Engineer: The target is a blue (type 1) copper domain-containing protein from Actinomycetes, possibly one domain of it: MANAWAAQGNTYSLHTGDPGAAGTANEATGGGYSRQNTTWGSASAGTVTGSQITFTVVAGSYTHMCRWNGSTLLNVFDTTDAIVNPAGEVKVTPSYTYTGD

The starting nanobody, numbered sequentially like the target, is: QVQLQESGGGLVQPGGSLRLSCAASGFTFSDYHMYWVRQAPEKGLEWVSTIDKKGNTEYYKDSVKGRFTVSRDNAKNTLYLQMNSLKPEDAAQYYCAASRTGDPDNLEYRGQGTQVTVSS

Here is the predicted structure of the unmutated complex.
């Protein structure tokens, strides 16, 4: 269920490339960057959505995110392609849709 | 047959707000990252904001953060830019653009733009 998935963890990291098996490679640095926590809402129609989180970053290509419970890596997310971003903000609204696996 | 049609530009006083829209047709909108870029007279094209294919991740240049909000409605094939607290330096021709690759140096499609003018 989407609520059970959300309850596993709410911390996200932003990466300039493949985070690797441990999830720690290529993590953003500098510019006031830190990992960010979302607050999950309740699932509706199989989808759970977290509050928008904001990363402050230096210029770079930010291609991946990881989700964490504390120091435990839960998920790695990528885009199909890198999105190149000058210094500024990356705002993310996390979501998950359970499709009945 | 690809079309990107921007609208919503106009004349506004400093501190005012405008909401730009970009209607897309002729391609699968949800397969594309969408961009707002702008160009002031006699200046180069300047990236403003990007939103990913699903609309979950928004990217902003430093000078517009906290004032501009990008969004998309994939059911209506429409991209939006809400511009608040407008400053004279925001005056430009605003274009929406699309790319499957996420590379702002290789924008596959770009509209003809809408003019934003900020003056007293």
């Amino acid at each position: 269920m989407a609520n059970a998935w959300a309850a596993q963890g709410n911390t996200y990291s932003l990466h300039t490339g493949d985070p690797g098996a441990a999830g720690t490679a290529n993590e953003a640095t500098g510019g006031g960057y830190s990992r960010q926590n979302t607050t999950w809402g309740s699932a509706s129609a199989g989808t759970v959505t977290g509050s928008q989180i904001t990363f402050t970053v230096v210029a770079g290509s930010y291609t991946h995110m990881c989700r964490w419970n504390g120091s435990t890596l839960l998920n790695v997310f990528d885009t199909t392609d890198a999105i190149v971003n000058p210094a500024g903000e990356v705002k993310v609204t996390p979501s998950y849709t359970y499709t009945g696996d | 047959q690809v079309q990107l049609q921007e609208s919503g530009g106009g004349l506004v006083q400093p501190g005012g707000s405008l909401r730009l829209s970009c209607a897309a047709s002729g391609f699968t909108f949800s397969d594309y990252h969408m961009y707002w870029v702008r160009q002031a007279p006699e200046k180069g094209l300047e990236w403003v904001s990007t939103i990913d294919k699903k609309g979950n991740t928004e990217y902003y240049k430093d000078s517009v953060k906290g004032r501009f909000t990008v969004s998309r409605d994939n059911a209506k094939n429409t991209l939006y830019l809400q511009m608040n607290s407008l400053k004279p330096e925001d005056a430009a021709q605003y274009y929406c653009a699309a790319s499957r690759t996420g590379d702002p140096d290789n924008l596959e499609y770009r509209g003809q733009g809408t003019q934003v003018t900020v003056s007293s």

Analyst: All structures and effects on binding here are computed predictions, not measurements.

Engineer: In the first trial, does swapping H to F at binder position 33 gain or lose affinity?

Analyst: It loses predicted affinity. H33, in CDR1, rests against the target's I83. Phenylalanine keeps a ring but drops the polar nitrogens. The variant cannot be placed reliably, so the cause is unclear, and the starting sequence remains the working design.

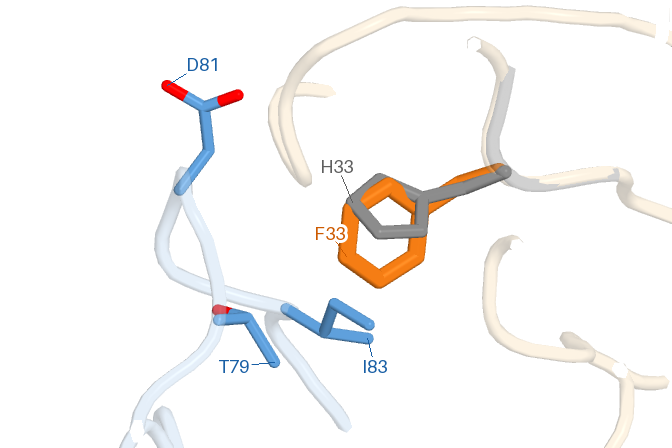
H to F at position 33, overlaid on the earlier pose, with the old side chain gray, the new one orange, and target residues T79, D81 and I83 blue. The close-ups each come from a single predicted structure, whose polar contacts are dashed; a bond that most other predictions lack is treated as absent in the text.

Engineer: What would you anticipate from Y to H at position 59?

Analyst: A decline in predicted binding. Y59, in CDR2, lies against the target's I83, N85 and V90. Histidine yields no dependable binding pose, perhaps because a smaller, more polar ring covers this largely hydrophobic patch poorly. Y59 stays.

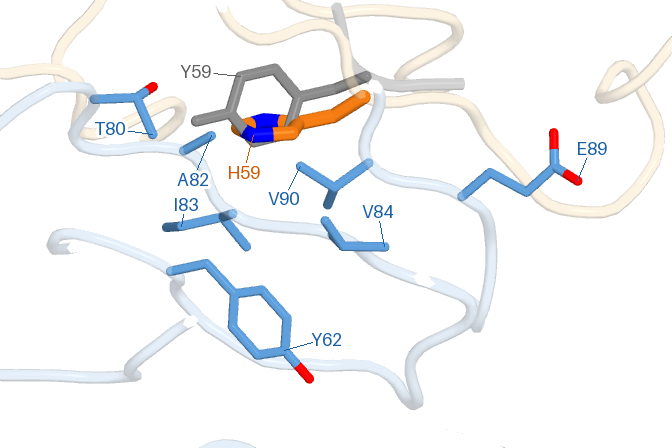
Y to H at position 59, with target residues including A82, I83, V84 and V90.

Engineer: Does H to F at position 33, together with T to I at position 57, strengthen binding?

Analyst: Yes, predicted binding is far stronger, and both swaps enter the working design. In CDR2, T57 only grazes the target's V90, K91 and V92, whereas I57 settles against T79 and V92. Position 33 shifts its target contact from I83 to T80. Since F33 alone does worse, I57 appears to drive the gain, plausibly by replacing a hydroxyl with more nonpolar surface.

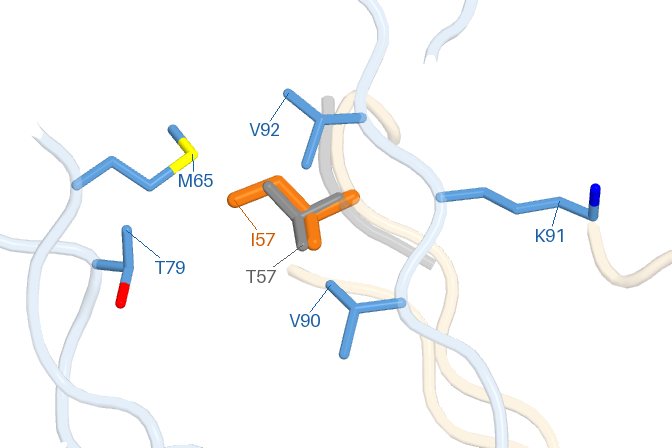
T to I at position 57, with target residues M65, T79, V90, K91 and V92.

Engineer: Is affinity gained or lost with N to Y at position 56 plus G to M at position 102?

Analyst: Much predicted affinity is lost, so neither is kept. N56, in CDR2, hydrogen-bonds to the backbone of the target's T93. G102, in CDR3, forms backbone hydrogen bonds with the target's D81 and I83. Added bulk may disrupt these close approaches, but the variant has no trustworthy pose, and the two effects cannot be separated.

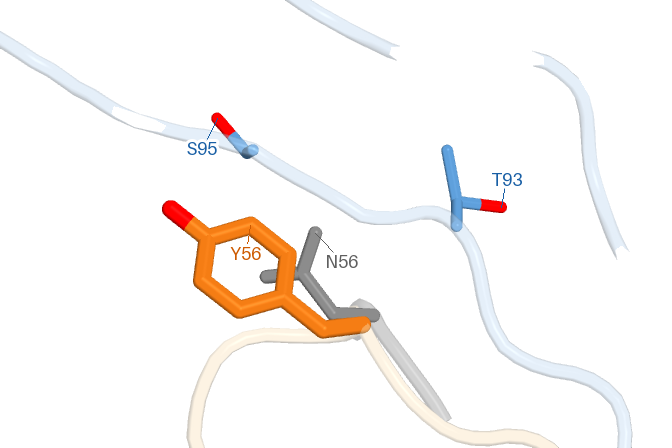
N to Y at position 56, with target residues T93 and S95.

Engineer: What should I expect from E to Y at position 58?

Analyst: A steep decline in modelled binding. E58, in CDR2, pairs its backbone with the target's K91 and hydrogen-bonds to Q52. With tyrosine, no convincing complex emerges. A bulky ring probably cannot reproduce the carboxylate's bond, and E58 stays.

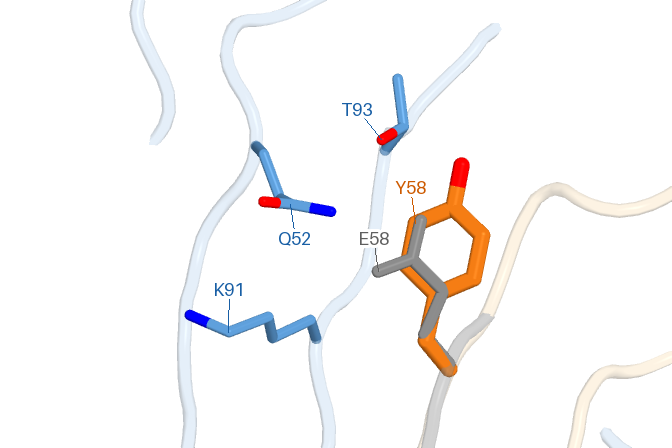
E to Y at position 58, overlaid on the earlier pose, with target residues Q52, K91 and T93.

Engineer: Does E to M at position 58 strengthen binding?

Analyst: No, computed binding gets much weaker, and the swap is dropped. Methionine is flexible and roughly as long as glutamate, yet this variant's placement is also uncertain. That suggests the polar tip meeting the target's Q52 matters as well as reach.

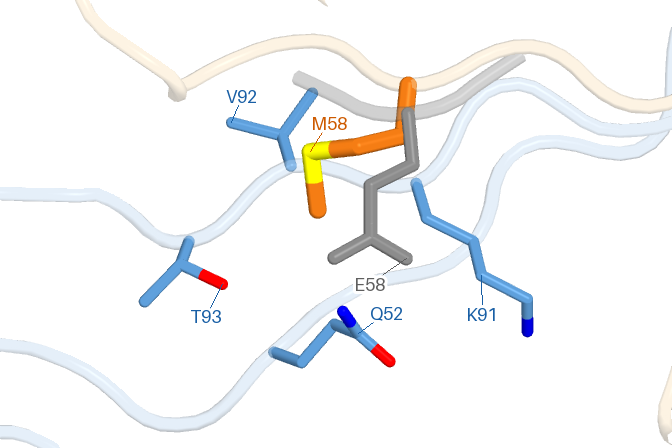
E to M at position 58, with target residues Q52, K91, V92 and T93.

Engineer: Does I to W at position 57 gain or lose affinity against the working design?

Analyst: It loses predicted affinity, so I57 stays. Tryptophan keeps the target contacts with T79 and V92 and adds L14, M65 and V90, while the binder's Y60 gains contact with the target's E89. These additions do not explain the loss. The large ring may fit awkwardly despite touching more of the target.

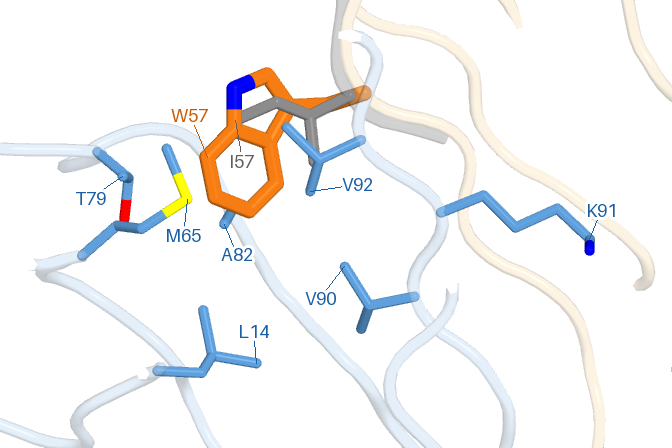
I to W at position 57, with target residues including L14, M65, T79, V90 and V92.

Engineer: What outcome would you anticipate for F to L at position 33?

Analyst: An improvement in predicted binding, and L33 joins the working design. Both side chains lean on the target's T80, so the contacts alone give no reason. Leucine may simply fit there more comfortably than a larger, rigid ring.

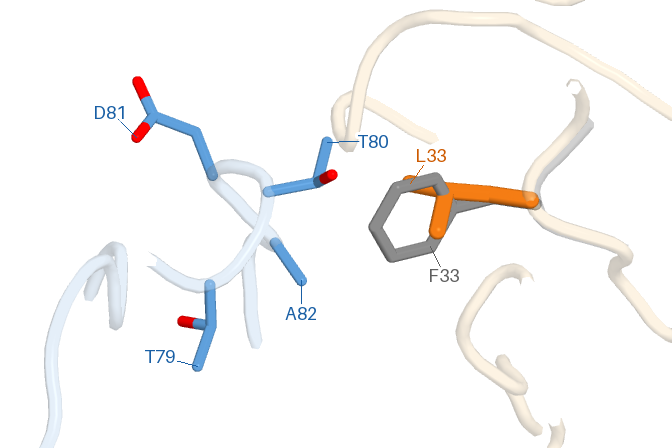
F to L at position 33, with target residues T79, T80, D81 and A82.

Engineer: Does L to W at that position make binding stronger?

Analyst: No, it is predicted to be far weaker, and L33 stays. Tryptophan meets the target's D81 and A82 instead of T80. The binder's D62 picks up the target's G88, but in CDR3, G102 loses its backbone bond to the target's I83 and D103 loses contact with that same residue. The bulky ring may be nudging CDR3 out of place.

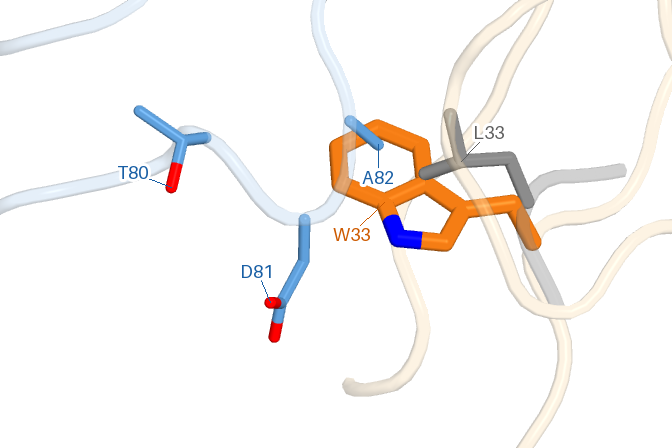
L to W at position 33, with target residues T80, D81 and A82.

Engineer: Does D to N at position 31 gain or lose affinity?

Analyst: Neither; predicted affinity is about the same. This CDR1 position makes no lasting target contact with either residue, which probably explains why removing its charge matters little. The working design keeps D31.

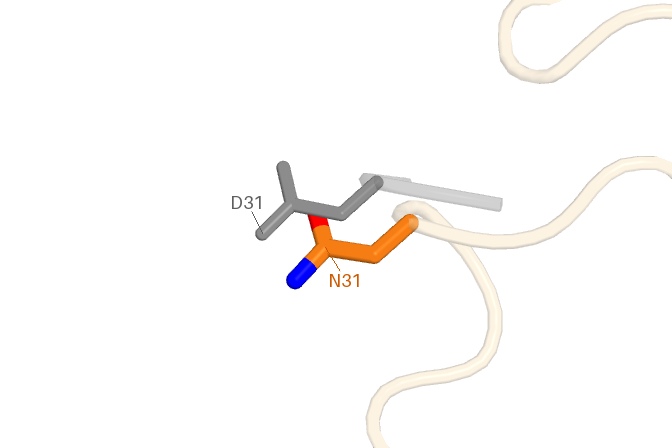
D to N at position 31, with no target residue near enough to draw.

Engineer: What would Y to Q at position 59 do?

Analyst: It brings a large decline in expected binding, so Y59 stays. In the working design, its ring covers the target's A82, V84 and V90. Glutamine leaves the pose unresolved. As with histidine, a smaller polar replacement seems ill suited to these nonpolar side chains.

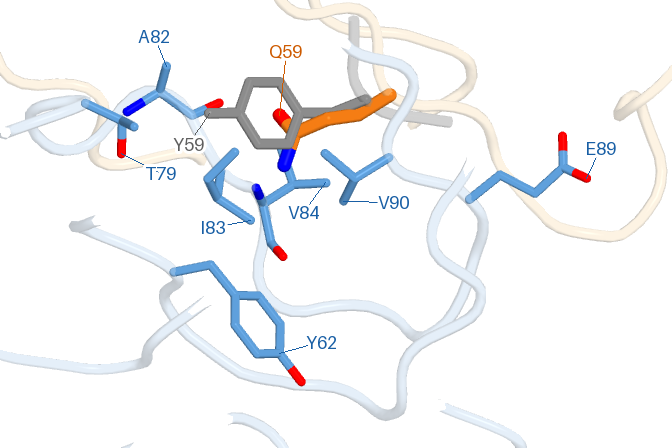
Y to Q at position 59, with target residues including Y62, A82, V84 and V90.

Engineer: Does G to F at position 102 strengthen binding?

Analyst: No, modelled binding weakens sharply, and G102 is retained. Its backbone bonds to that of the target's I83, while the phenylalanine variant finds no reliable placement. Having no side chain may be what lets glycine get so close.

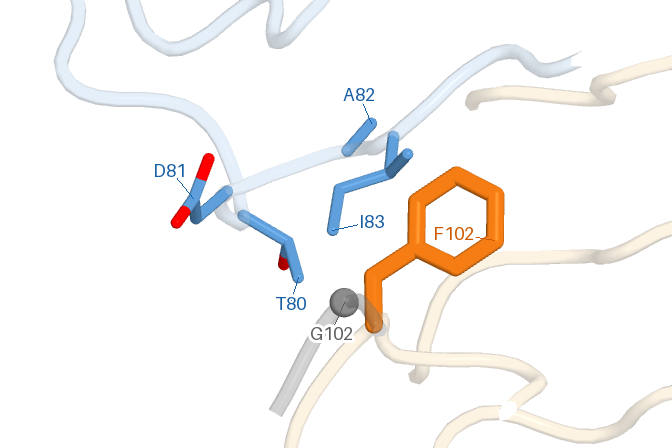
G to F at position 102, with target residues T80, D81, A82 and I83.

Engineer: Is affinity gained or lost with N to Q at position 56?

Analyst: Predicted affinity is gained, and Q56 enters the working design. Both residues make a backbone hydrogen bond with the target's T93. Glutamine carries the same amide one carbon farther out, but no new contact accounts for the benefit.

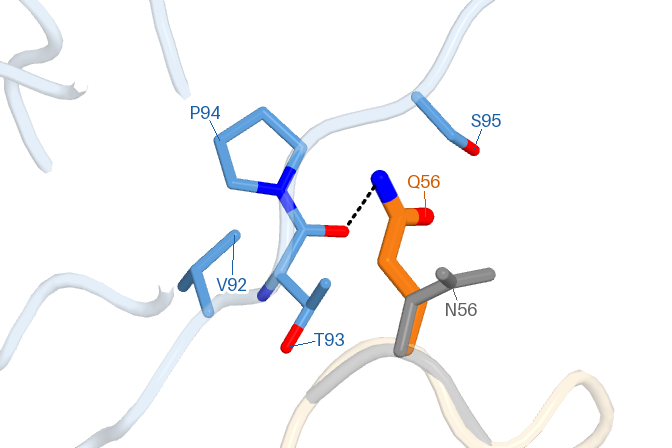
N to Q at position 56, with target residues V92, T93, P94 and S95.

Engineer: What do you anticipate from E to D at position 58 with Y to P at position 59?

Analyst: A large decline in predicted binding, so both are dropped. E58 bonds to the target's Q52 and K91, and Y59 covers its A82, V84 and V90, but the variant has no credible pose. Aspartate shortens the reach, while proline removes the aromatic ring and can distort a strand. Either or both could be responsible.

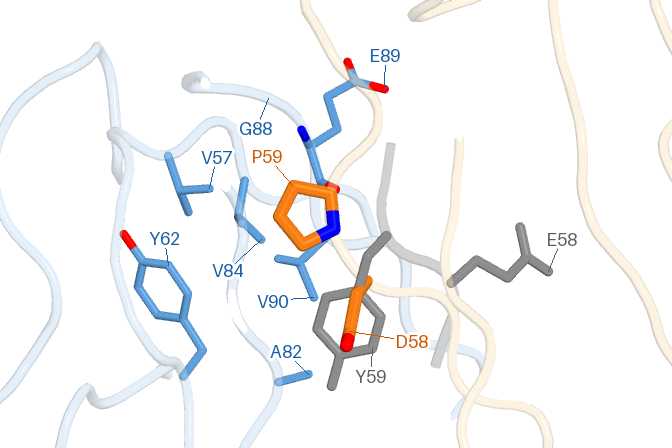
E to D at position 58 and Y to P at position 59, overlaid on the earlier pose, with target residues including A82, V84 and V90.

Engineer: Does G to V at position 102 tighten binding?

Analyst: No, computed binding is far weaker, and G102 stays. Valine touches the target's D81 but loses glycine's backbone bonds to D81 and I83. This supports the inference that the loop needs glycine's small size or backbone flexibility.

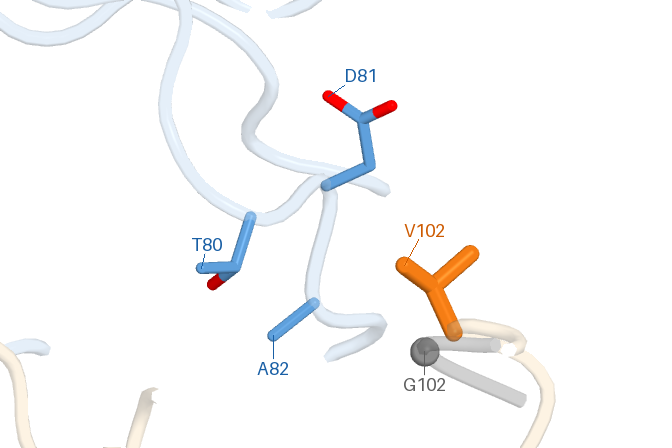
G to V at position 102, with target residues T80, D81 and A82.

Engineer: Does Q to N at position 56, combined with G to L at position 102, gain or lose affinity?

Analyst: It loses a great deal of predicted affinity, and neither swap is kept. Q56 bonds to the target's T93 and G102 to its D81 and I83, but the variant's arrangement is too uncertain to read. N56 is already the less favored residue, and the other swaps at 102 suggest leucine adds to the loss, though this trial does not isolate it.

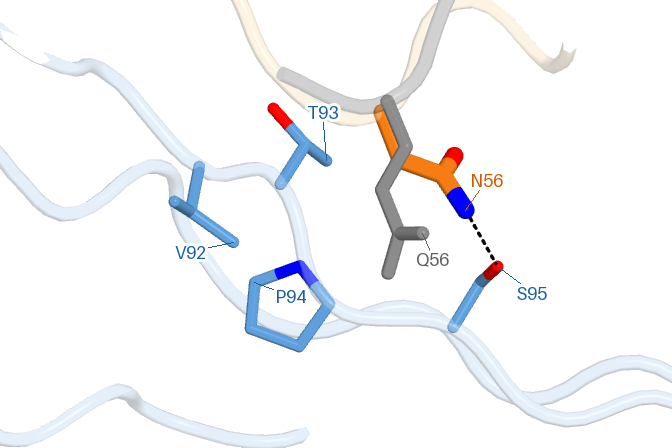
Q to N at position 56, with target residues V92, T93, P94 and S95.

Engineer: Which design comes out best overall?

Analyst: The one carrying L33, Q56 and I57. Its interface is modelled with confidence, and its predicted binding is far better than the starting design's. Its sequence is: QVQLQESGGGLVQPGGSLRLSCAASGFTFSDYLMYWVRQAPEKGLEWVSTIDKKGQIEYYKDSVKGRFTVSRDNAKNTLYLQMNSLKPEDAAQYYCAASRTGDPDNLEYRGQGTQVTVSS

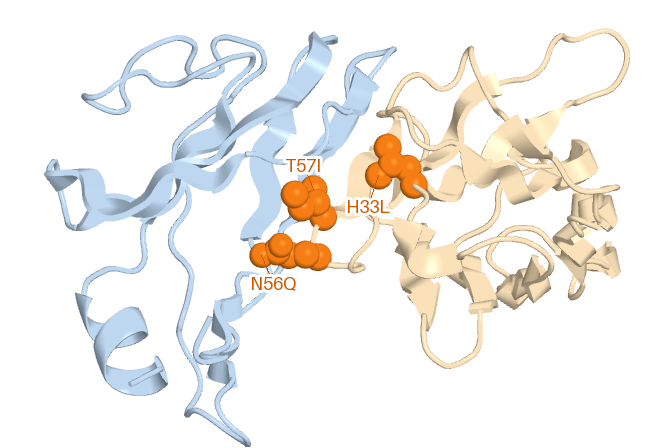
The final complex, with the target pale blue, the binder pale orange, and side chains that differ from the start as orange spheres.

Engineer: What does this target want from a binder?

Analyst: The predictions favor backbone pairing along the target's stretch from A87 to T93. Binder positions 56, 58, 60 and 62 bond to T93, K91, E89 and A87, respectively. Along that run, the preferred side chains are glutamine at 56, a medium-sized hydrophobic isoleucine at 57, glutamate at 58 to reach the target's Q52, and tyrosine at 59 over its A82, V84 and V90.

They also favor glycine at 102 for backbone bonds to the target's D81 and I83, and leucine at 33 against its T80. The binder's D103 and P104 rest on the target's I83, and framework W47 on its V84 and N85, though no trial tests those three.

The predictions argue against tryptophan at 33 or 57, losing glutamate at 58, smaller polar residues at 59, and added bulk at 102. Modest adjustments that preserve the backbone bonds fare best.